The target is a type II toxin-antitoxin system toxin of the RelE/ParE family, from Bacteroidota.

Target sequence: MKPKFEVVFLKQAIDFMASLDSKTKKKVYYNIDKAKLENDPKLFKKLSGEIWEFRTKYNGLQYRLLAFWDKTDKSETLVLSTHGIVKKTDKIPKADIEKATKIRAEYFDQKD

Starting minibinder sequence: EDEEDEEDEEDDLMFEILSDVLYPDSSLFVKITSKEKKELSKRLAALIKEHGVPPSVTKSMYEYFELMANSRLIEEQ

All structures and binding changes described here are computed rather than measured, and reflect how a structure prediction model rates each variant's interface.

## Step 1: The N-terminus and Tyr64

The swaps Glu1Ser/Glu3Arg/Glu4Asn/Tyr64Gly are expected to give a weaker binder than the starting design, which remains the parent. The variant cannot be placed reliably on the target, so only the old contacts offer clues. Binder Glu3 forms a salt bridge with target Arg55, which an arginine would tend to repel. In helix 3, Tyr64 rests against target Lys34 and hydrogen bonds to Glu38, using a side chain that glycine lacks. Either change could contribute.

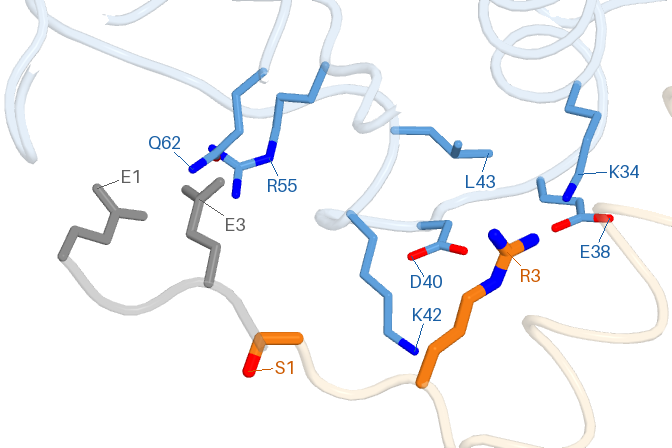
Glu3Arg and Glu1Ser are laid onto the parent's pose, with old side chains in gray, new ones in orange and target residues, including Lys42 and Arg55, in blue. Only one of the repeated predictions is pictured each time, with dashes for its possible hydrogen bonds; the text goes by what most predictions agree on, which may be fewer bonds.

## Step 2: Positions 5, 28, 71 and 75

A weaker binder is also expected from Asp5Thr/Leu28Lys/Ser71Ala/Glu75Ala, and the parent is kept. The small hydroxyl side chain of binder Ser71 sits against target Pro3, with hydrogen bonds to Glu6 and Lys36. Binder Asp5, Leu28 and Glu75 touch target Lys42, Tyr29 and Ile14, respectively. None of the replacements holds a stable contact. The binder also shifts, drawing its Leu73 away from target Val7, Phe9 and Tyr29, so the cost is probably spread across polar and hydrophobic interactions.

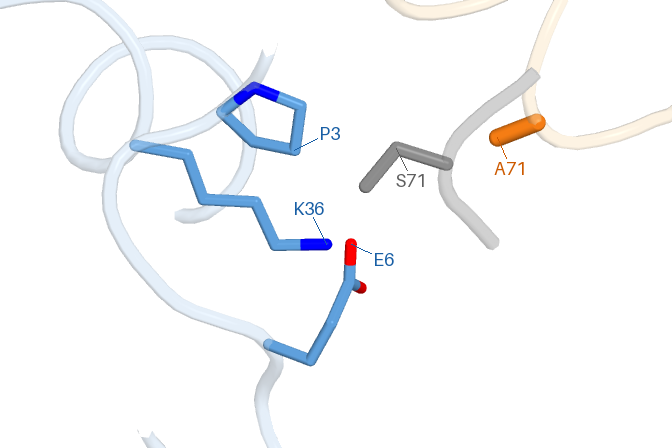
Ser71Ala is shown with target Pro3, Glu6 and Lys36.

## Step 3: Position 1

Glu1Gln leaves predicted binding about the same and is not adopted. The glutamate only grazes target Arg55 and Asp90, and the glutamine finds no lasting partner, suggesting that this terminal charge matters little.

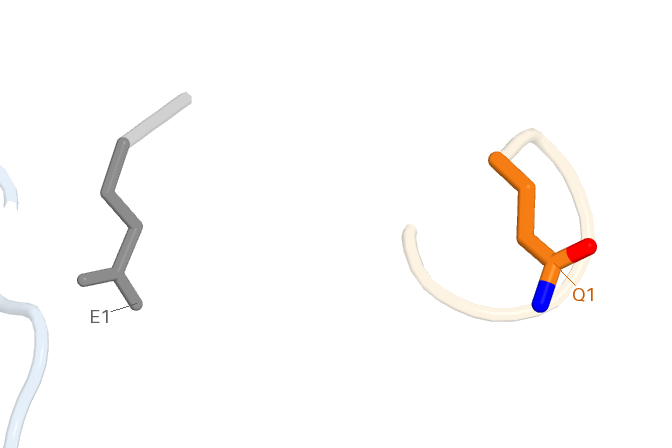
Glu1Gln is shown with the parent laid onto the new pose and no target residue near enough to draw.

## Step 4: Positions 1 and 3

The Glu1Lys/Glu3Asp variant is expected to bind about as well as the parent, which stays in place. Neither new residue engages the target steadily, and the salt bridge from binder Glu3 to target Arg55 disappears. That bridge therefore seems dispensable, and its loss alone is unlikely to explain step 1.

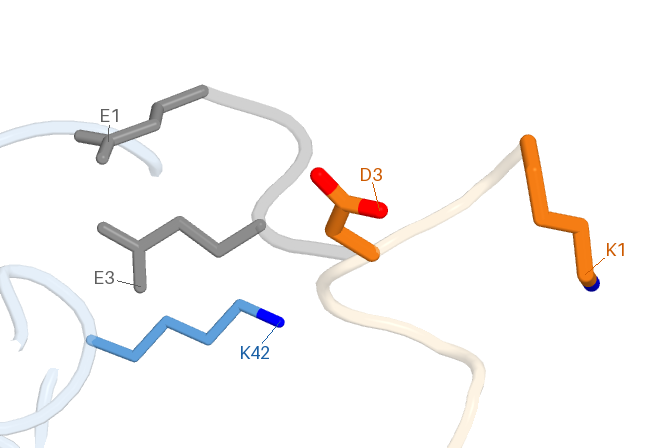
Glu3Asp and Glu1Lys appear with target Lys42, with the parent laid onto the new pose.

## Step 5: Positions 28, 64, 71 and 73

With Leu28Ala/Tyr64Glu/Ser71Ala/Leu73Phe, the design is expected to be a weaker binder and is set aside. Binder Leu73 lies against target Val7, Phe9, Tyr29 and Asp33, whereas the bulkier Phe73 finds no stable seat. Ala28 still touches target Tyr29, but Ala71 trades the serine's hydrogen bonds for contact with target Leu37. In the shifted pose, Glu64 bonds to target Tyr30 and Lys34 while binder Asp11 loses those same partners, so the new bonds may merely replace old ones.

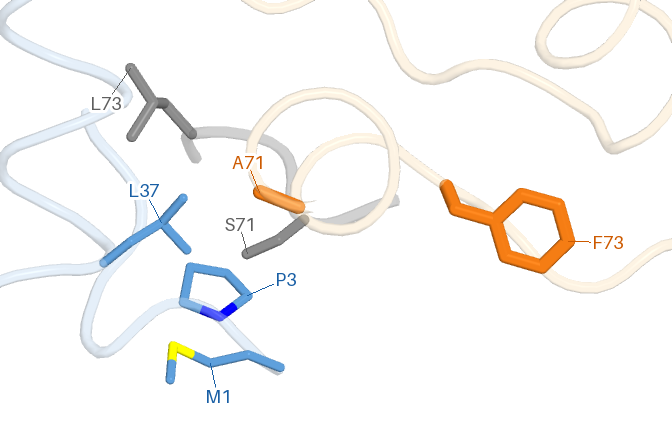
Ser71Ala and Leu73Phe appear with target Met1, Pro3 and Leu37, with the parent laid onto the new pose.

## Step 6: Positions 1 and 71

Glu1His/Ser71Arg is expected to weaken binding, and the parent stands. His1 has no regular partner. Arg71 gives up the serine's hydrogen bonds to target Glu6 and Lys36 for a salt bridge with target Asp33, which also brings its positive charge close to Lys36. The binder moves, and its Leu73 leaves target Val7 and Phe9. Since position 1 has tolerated other swaps, the arginine is the likelier cause.

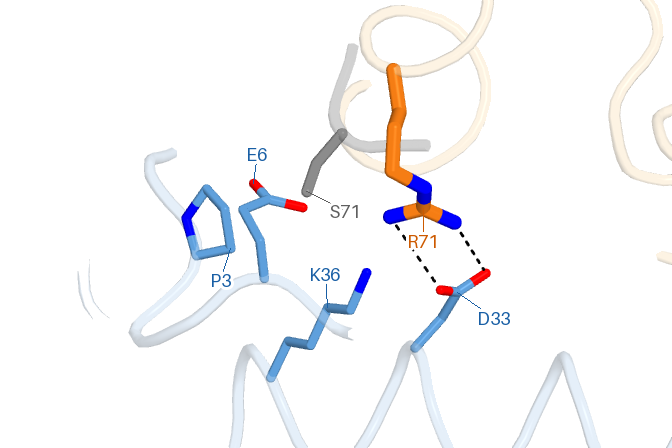
Ser71Arg is shown with target Pro3, Glu6, Asp33 and Lys36.

## Step 7: Positions 23 and 68

The pair Tyr23Gly/Met68Phe is expected to make a much weaker binder and is not retained. No dependable pose emerges. In the parent, loop residue Tyr23 lies across target Lys26, Tyr29 and Tyr30 and hydrogen bonds to Asp33, while binder Met68 covers target Tyr30, Asp33 and Lys34. Glycine removes an aromatic ring from this helical face and may loosen the loop, although its effect cannot be separated here from that of Phe68.

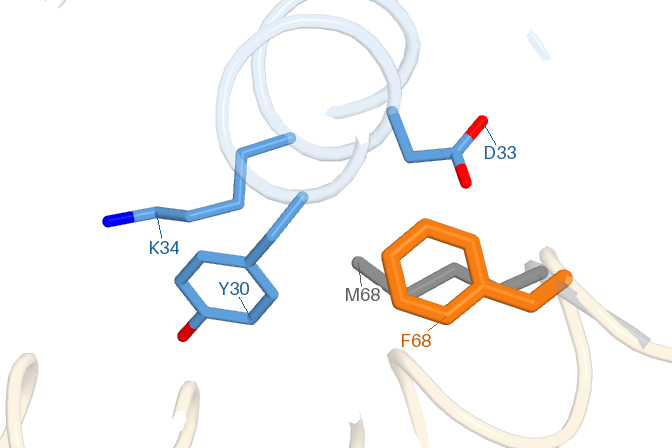
Met68Phe is laid onto the parent's pose beside target Tyr30, Asp33 and Lys34.

## Step 8: Positions 23, 24, 29 and 68

Tyr23Gly/Pro24Phe/Phe29Pro/Met68Phe is expected to be a stronger binder and becomes the parent. Where Pro24 only brushes target Lys26, Phe24 settles against Lys26, Tyr29, Tyr30 and Asp33, the surface vacated by binder Tyr23. Phe68 keeps the methionine's partners and also reaches target Leu37. Pro29 gives up the old ring's contacts with target Phe9 and Tyr29, but in the shifted pose binder Ser27 meets Phe9. Binder Asp12 and Asp25 gain salt bridges to target Lys27 and Lys26, respectively.

Only Pro24Phe/Phe29Pro distinguishes this variant from step 7, so that pair accounts for the reversal. A plausible reading is that the target helix needs an aromatic ring against it, and that the loop can supply one from either position 23 or 24.

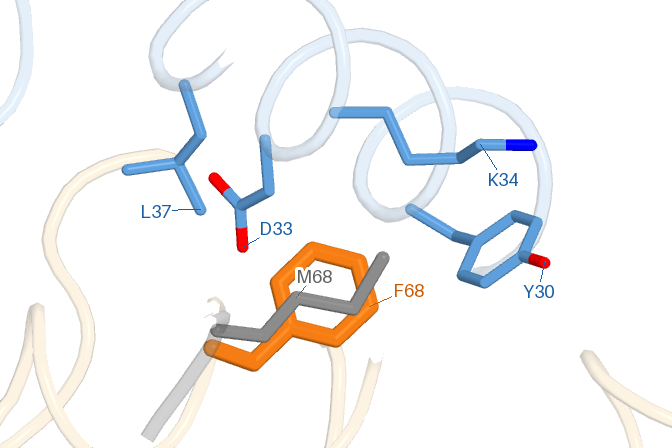
Met68Phe appears with target Tyr30, Asp33, Lys34 and Leu37, with the earlier binder laid onto the new pose.

## Step 9: Position 25

Expected binding is essentially unchanged by Asp25Glu, so aspartate stays. The longer glutamate preserves the salt bridge to target Lys26 and also leans against that residue. Either acid apparently serves, with no evident benefit from the extra reach.

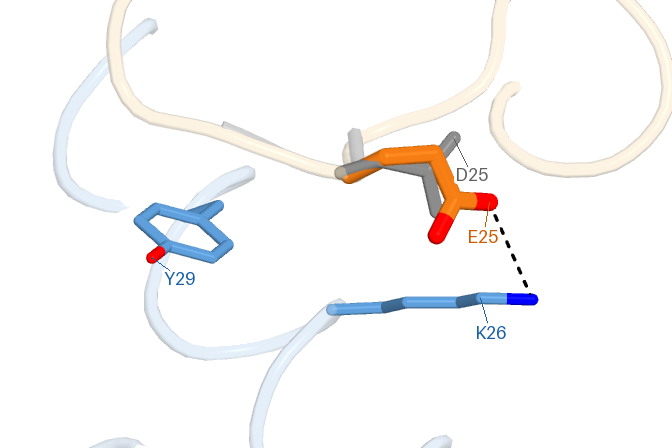
Asp25Glu is shown with target Lys26 and Tyr29.

## Step 10: Positions 11, 12, 24 and 28

A far weaker binder is expected from Asp11Ala/Asp12Ile/Phe24Met/Leu28Tyr, which is dropped. In helix 1, binder Asp11 pairs with target Lys27 and Lys34 and hydrogen bonds to Tyr30, and binder Asp12 also pairs with Lys27. Their nonpolar replacements keep none of this. Of the phenylalanine's partners, flexible Met24 retains only target Tyr30, while binder Tyr28 merely skims the target strand from Val7 to Phe9. Lost charge pairing and lost aromatic coverage probably both contribute.

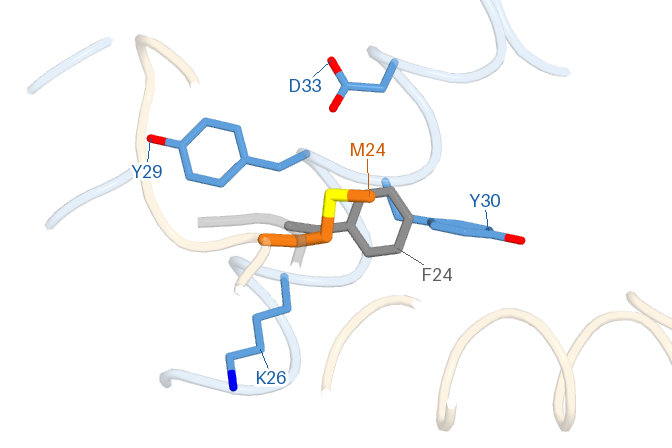
Phe24Met is shown with target Lys26, Tyr29, Tyr30 and Asp33.

## Step 11: Position 28

The single swap Leu28Pro is expected to yield a stronger binder and is carried forward. The contacts do not explain the gain: leucine scarcely reaches target Glu6, and proline only brushes Glu6 and Lys36. Because proline restricts the backbone, it may, together with binder Pro29, hold the loop in a shape suited to binding.

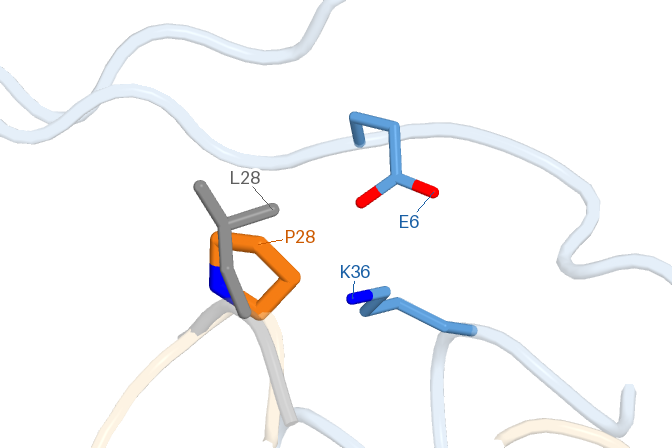
Leu28Pro is shown with target Glu6 and Lys36.

## Step 12: Position 71

Ser71Ala is expected to be neither stronger nor weaker than the parent, and serine is kept. In this parent, Ser71 rests on target Leu37 without its original hydrogen bonds, and alanine instead lightly touches target Met1 and Pro3. The hydroxyl thus seems unnecessary in the current pose, though that need not hold for the starting design used in steps 2 and 5.

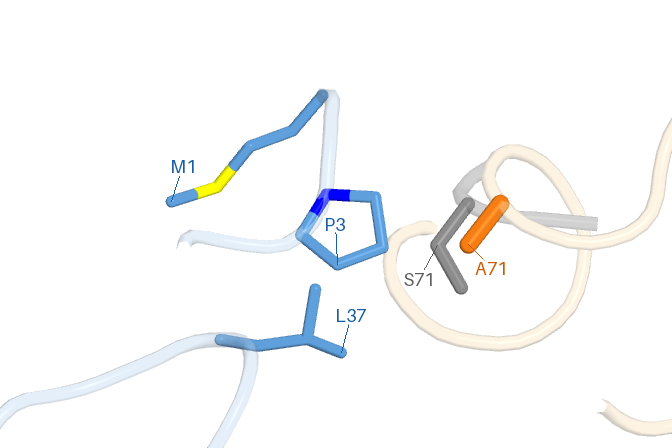
Ser71Ala is shown with target Met1, Pro3 and Leu37.

## Step 13: Positions 19, 24, 68 and 71

Combining Ser19Val/Phe24His/Phe68Asp/Ser71Arg gives what is expected to be a much weaker binder, so the parent is unchanged. Val19, like the serine, hardly meets target Lys26. His24 hydrogen bonds to target Ser22 and stays on Lys26 but abandons Tyr29, Tyr30 and Asp33. As the pose shifts, binder Asp68 and Arg71 form salt bridges with target Lys26 and Asp33, yet also approach like charges on target Asp33 and Lys36, respectively. These polar contacts appear to be poor substitutes for the broad packing of the phenylalanines.

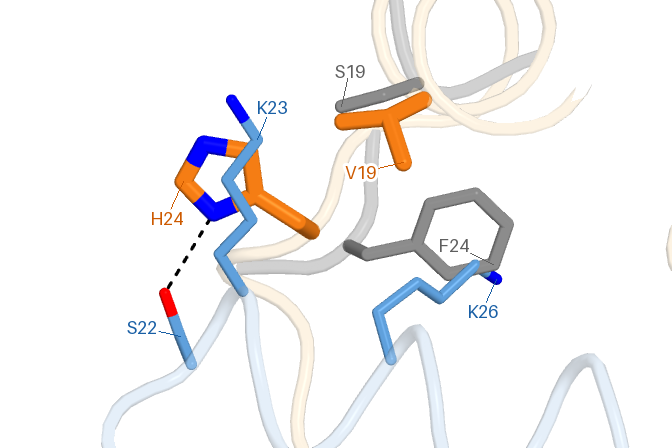
Phe24His and Ser19Val appear with target Ser22, Lys23 and Lys26, with the parent laid onto the new pose.

## Step 14: Positions 25 and 68

Predicted binding is far weaker with Asp25Ala/Phe68Glu, and neither swap is kept. The variant's placement is uncertain, but alanine cannot maintain the parent's salt bridge to target Lys26. Glutamate would put a negative charge near target Asp33 while removing the ring that covers Tyr30, Lys34 and Leu37. As in step 13, an acid seems ill suited to position 68, although neither step tests it alone.

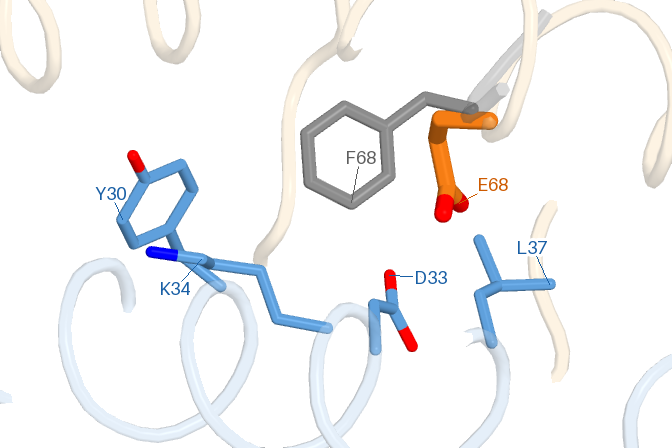
Phe68Glu is laid onto the parent's pose beside target Tyr30, Asp33, Lys34 and Leu37.

## Step 15: Positions 2, 5, 18 and 67

Asp2Tyr/Asp5Gln/Leu18Ile/Leu67Val is expected to be a much weaker binder and is discarded. In the parent, Asp5 forms salt bridges with target Arg55 and Arg64 and a backbone hydrogen bond with Lys57, all of which are lost with neutral Gln5. Binder positions 2 and 18 lose only faint contacts, and Val67 sits more firmly on target Met1 and Leu37. Elsewhere, binder Arg72 parts from target Asp33, and binder Asp11 no longer packs against target Tyr30. Weaker charge pairing may contribute, but no swap is isolated.

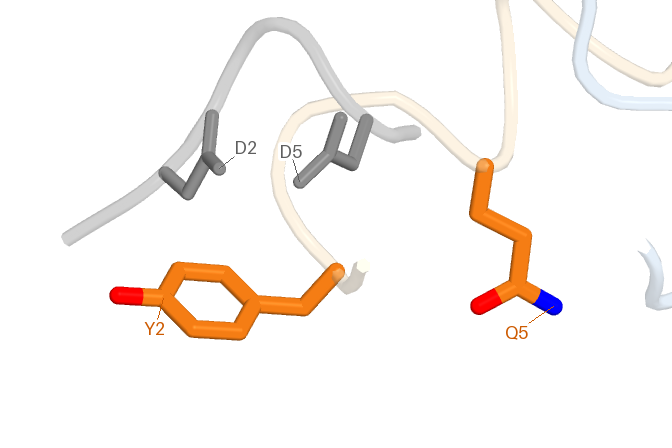
Asp5Gln and Asp2Tyr are shown with the parent laid onto the new pose and no target residue near enough to draw.

## Step 16: Positions 9 and 24

With Glu9Lys/Phe24Pro, a far weaker binder is expected, and the parent is retained. The variant has no trustworthy pose. Binder Glu9 has no regular target partner, so suspicion falls on removing the Phe24 ring from target Lys26, Tyr29, Tyr30 and Asp33. The starting design also has Pro24, but with Tyr23 beside it; here, as in step 7, neither position is aromatic. An added positive charge may also be unwelcome near this lysine-rich target.

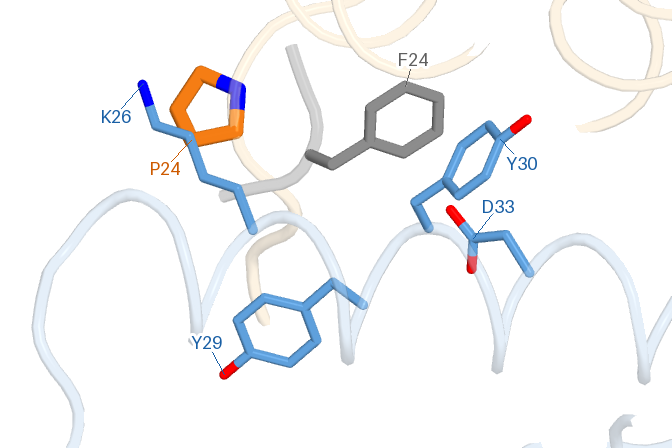
Phe24Pro is laid onto the parent's pose beside target Lys26, Tyr29, Tyr30 and Asp33.

## Step 17: Positions 1 and 27

A stronger binder is expected from Glu1Gln/Ser27Thr, and both swaps pass into the parent. Thr27 keeps the serine's contacts with target Phe9 and Tyr29 and adds a hydrogen bond to target Lys36. Its methyl and hydroxyl groups plausibly suit a site where aromatic rings border a charge. Binder Leu67 also settles onto target Leu37, while Phe24 loses contact with target Asp33. Position 1 remains unengaged, and Glu1Gln alone is neutral in step 3, so threonine is the probable source of the gain.

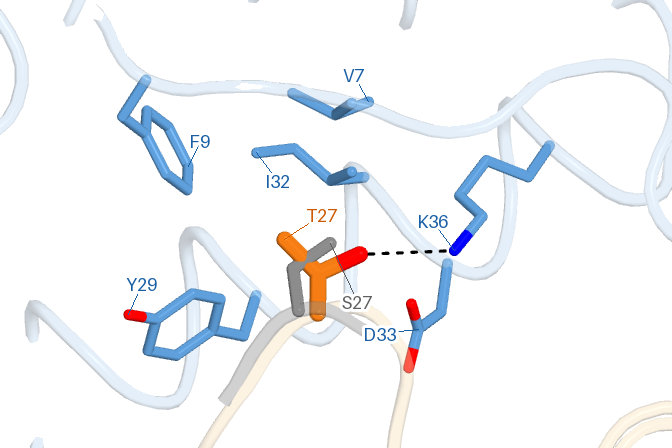
Ser27Thr is shown among target residues including Phe9, Tyr29 and Lys36.

## Step 18: Position 20

Asp20Pro is expected to make the binder weaker and is not adopted. Neither residue has a stable target contact, so the interface offers no direct explanation. Proline lacks the backbone amide hydrogen used in helical bonding and may distort helix 1 just ahead of the loop that carries binder Phe24.

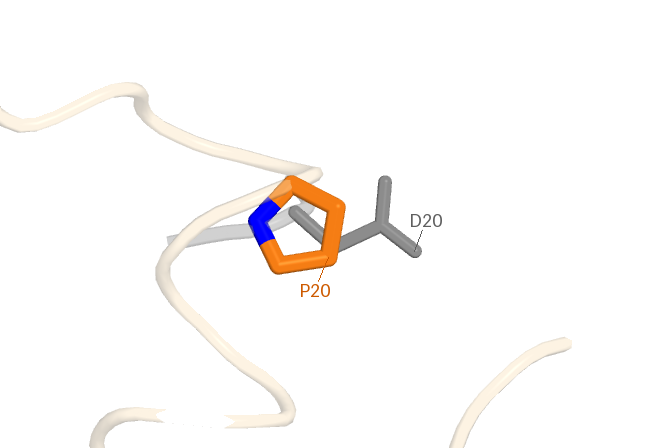
Asp20Pro is shown with no target residue near enough to draw.

## What the predictions favor

The best design comes from step 17 and carries Glu1Gln/Tyr23Gly/Pro24Phe/Ser27Thr/Leu28Pro/Phe29Pro/Met68Phe. It is expected to be a much stronger binder than the starting design, and its interface is modelled with confidence.

Final sequence: QDEEDEEDEEDDLMFEILSDVLGFDSTPPVKITSKEKKELSKRLAALIKEHGVPPSVTKSMYEYFELFANSRLIEEQ

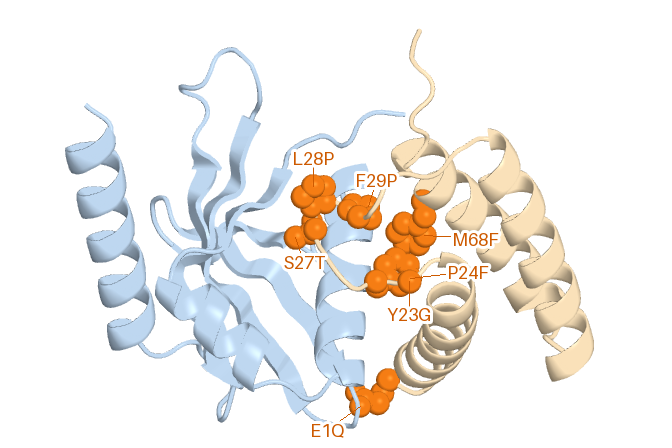
The final complex is shown with the target in pale blue, the binder in pale orange and the side chains that differ from the start as orange spheres.

The predictions favor aromatic coverage of the target helix around Tyr30. Binder Phe15, Phe24 and Phe68 all meet that residue, from helix 1, the loop and helix 3, although Phe15 is never varied. In the loop, the favored combination is a ring at position 24, a small hydroxyl-bearing threonine at 27 that reaches target Phe9, Tyr29 and Lys36, and a proline at 28 that may steady the backbone.

Around this core, the models favor acids facing the target's lysines. Binder Asp11 and Asp12 pair with target Lys27, and Asp11 also with Lys34, while binder Glu7, Asp8, Glu16 and Asp25 pair with target Lys42, Lys57, Lys23 and Lys26, respectively. On helix 3, Tyr64 and Arg72 bond to target Glu38 and Asp33, and position 71 accepts a small residue, either serine or alanine.

The predictions disfavor losing the loop's tyrosine or phenylalanine at position 23 or 24, placing an acid at 68 or an arginine at 71, neutralizing the acids at 5, 11 and 12, and putting proline into helix 1 at position 20. Apart from the proline, these cautions are inferred from combined swaps.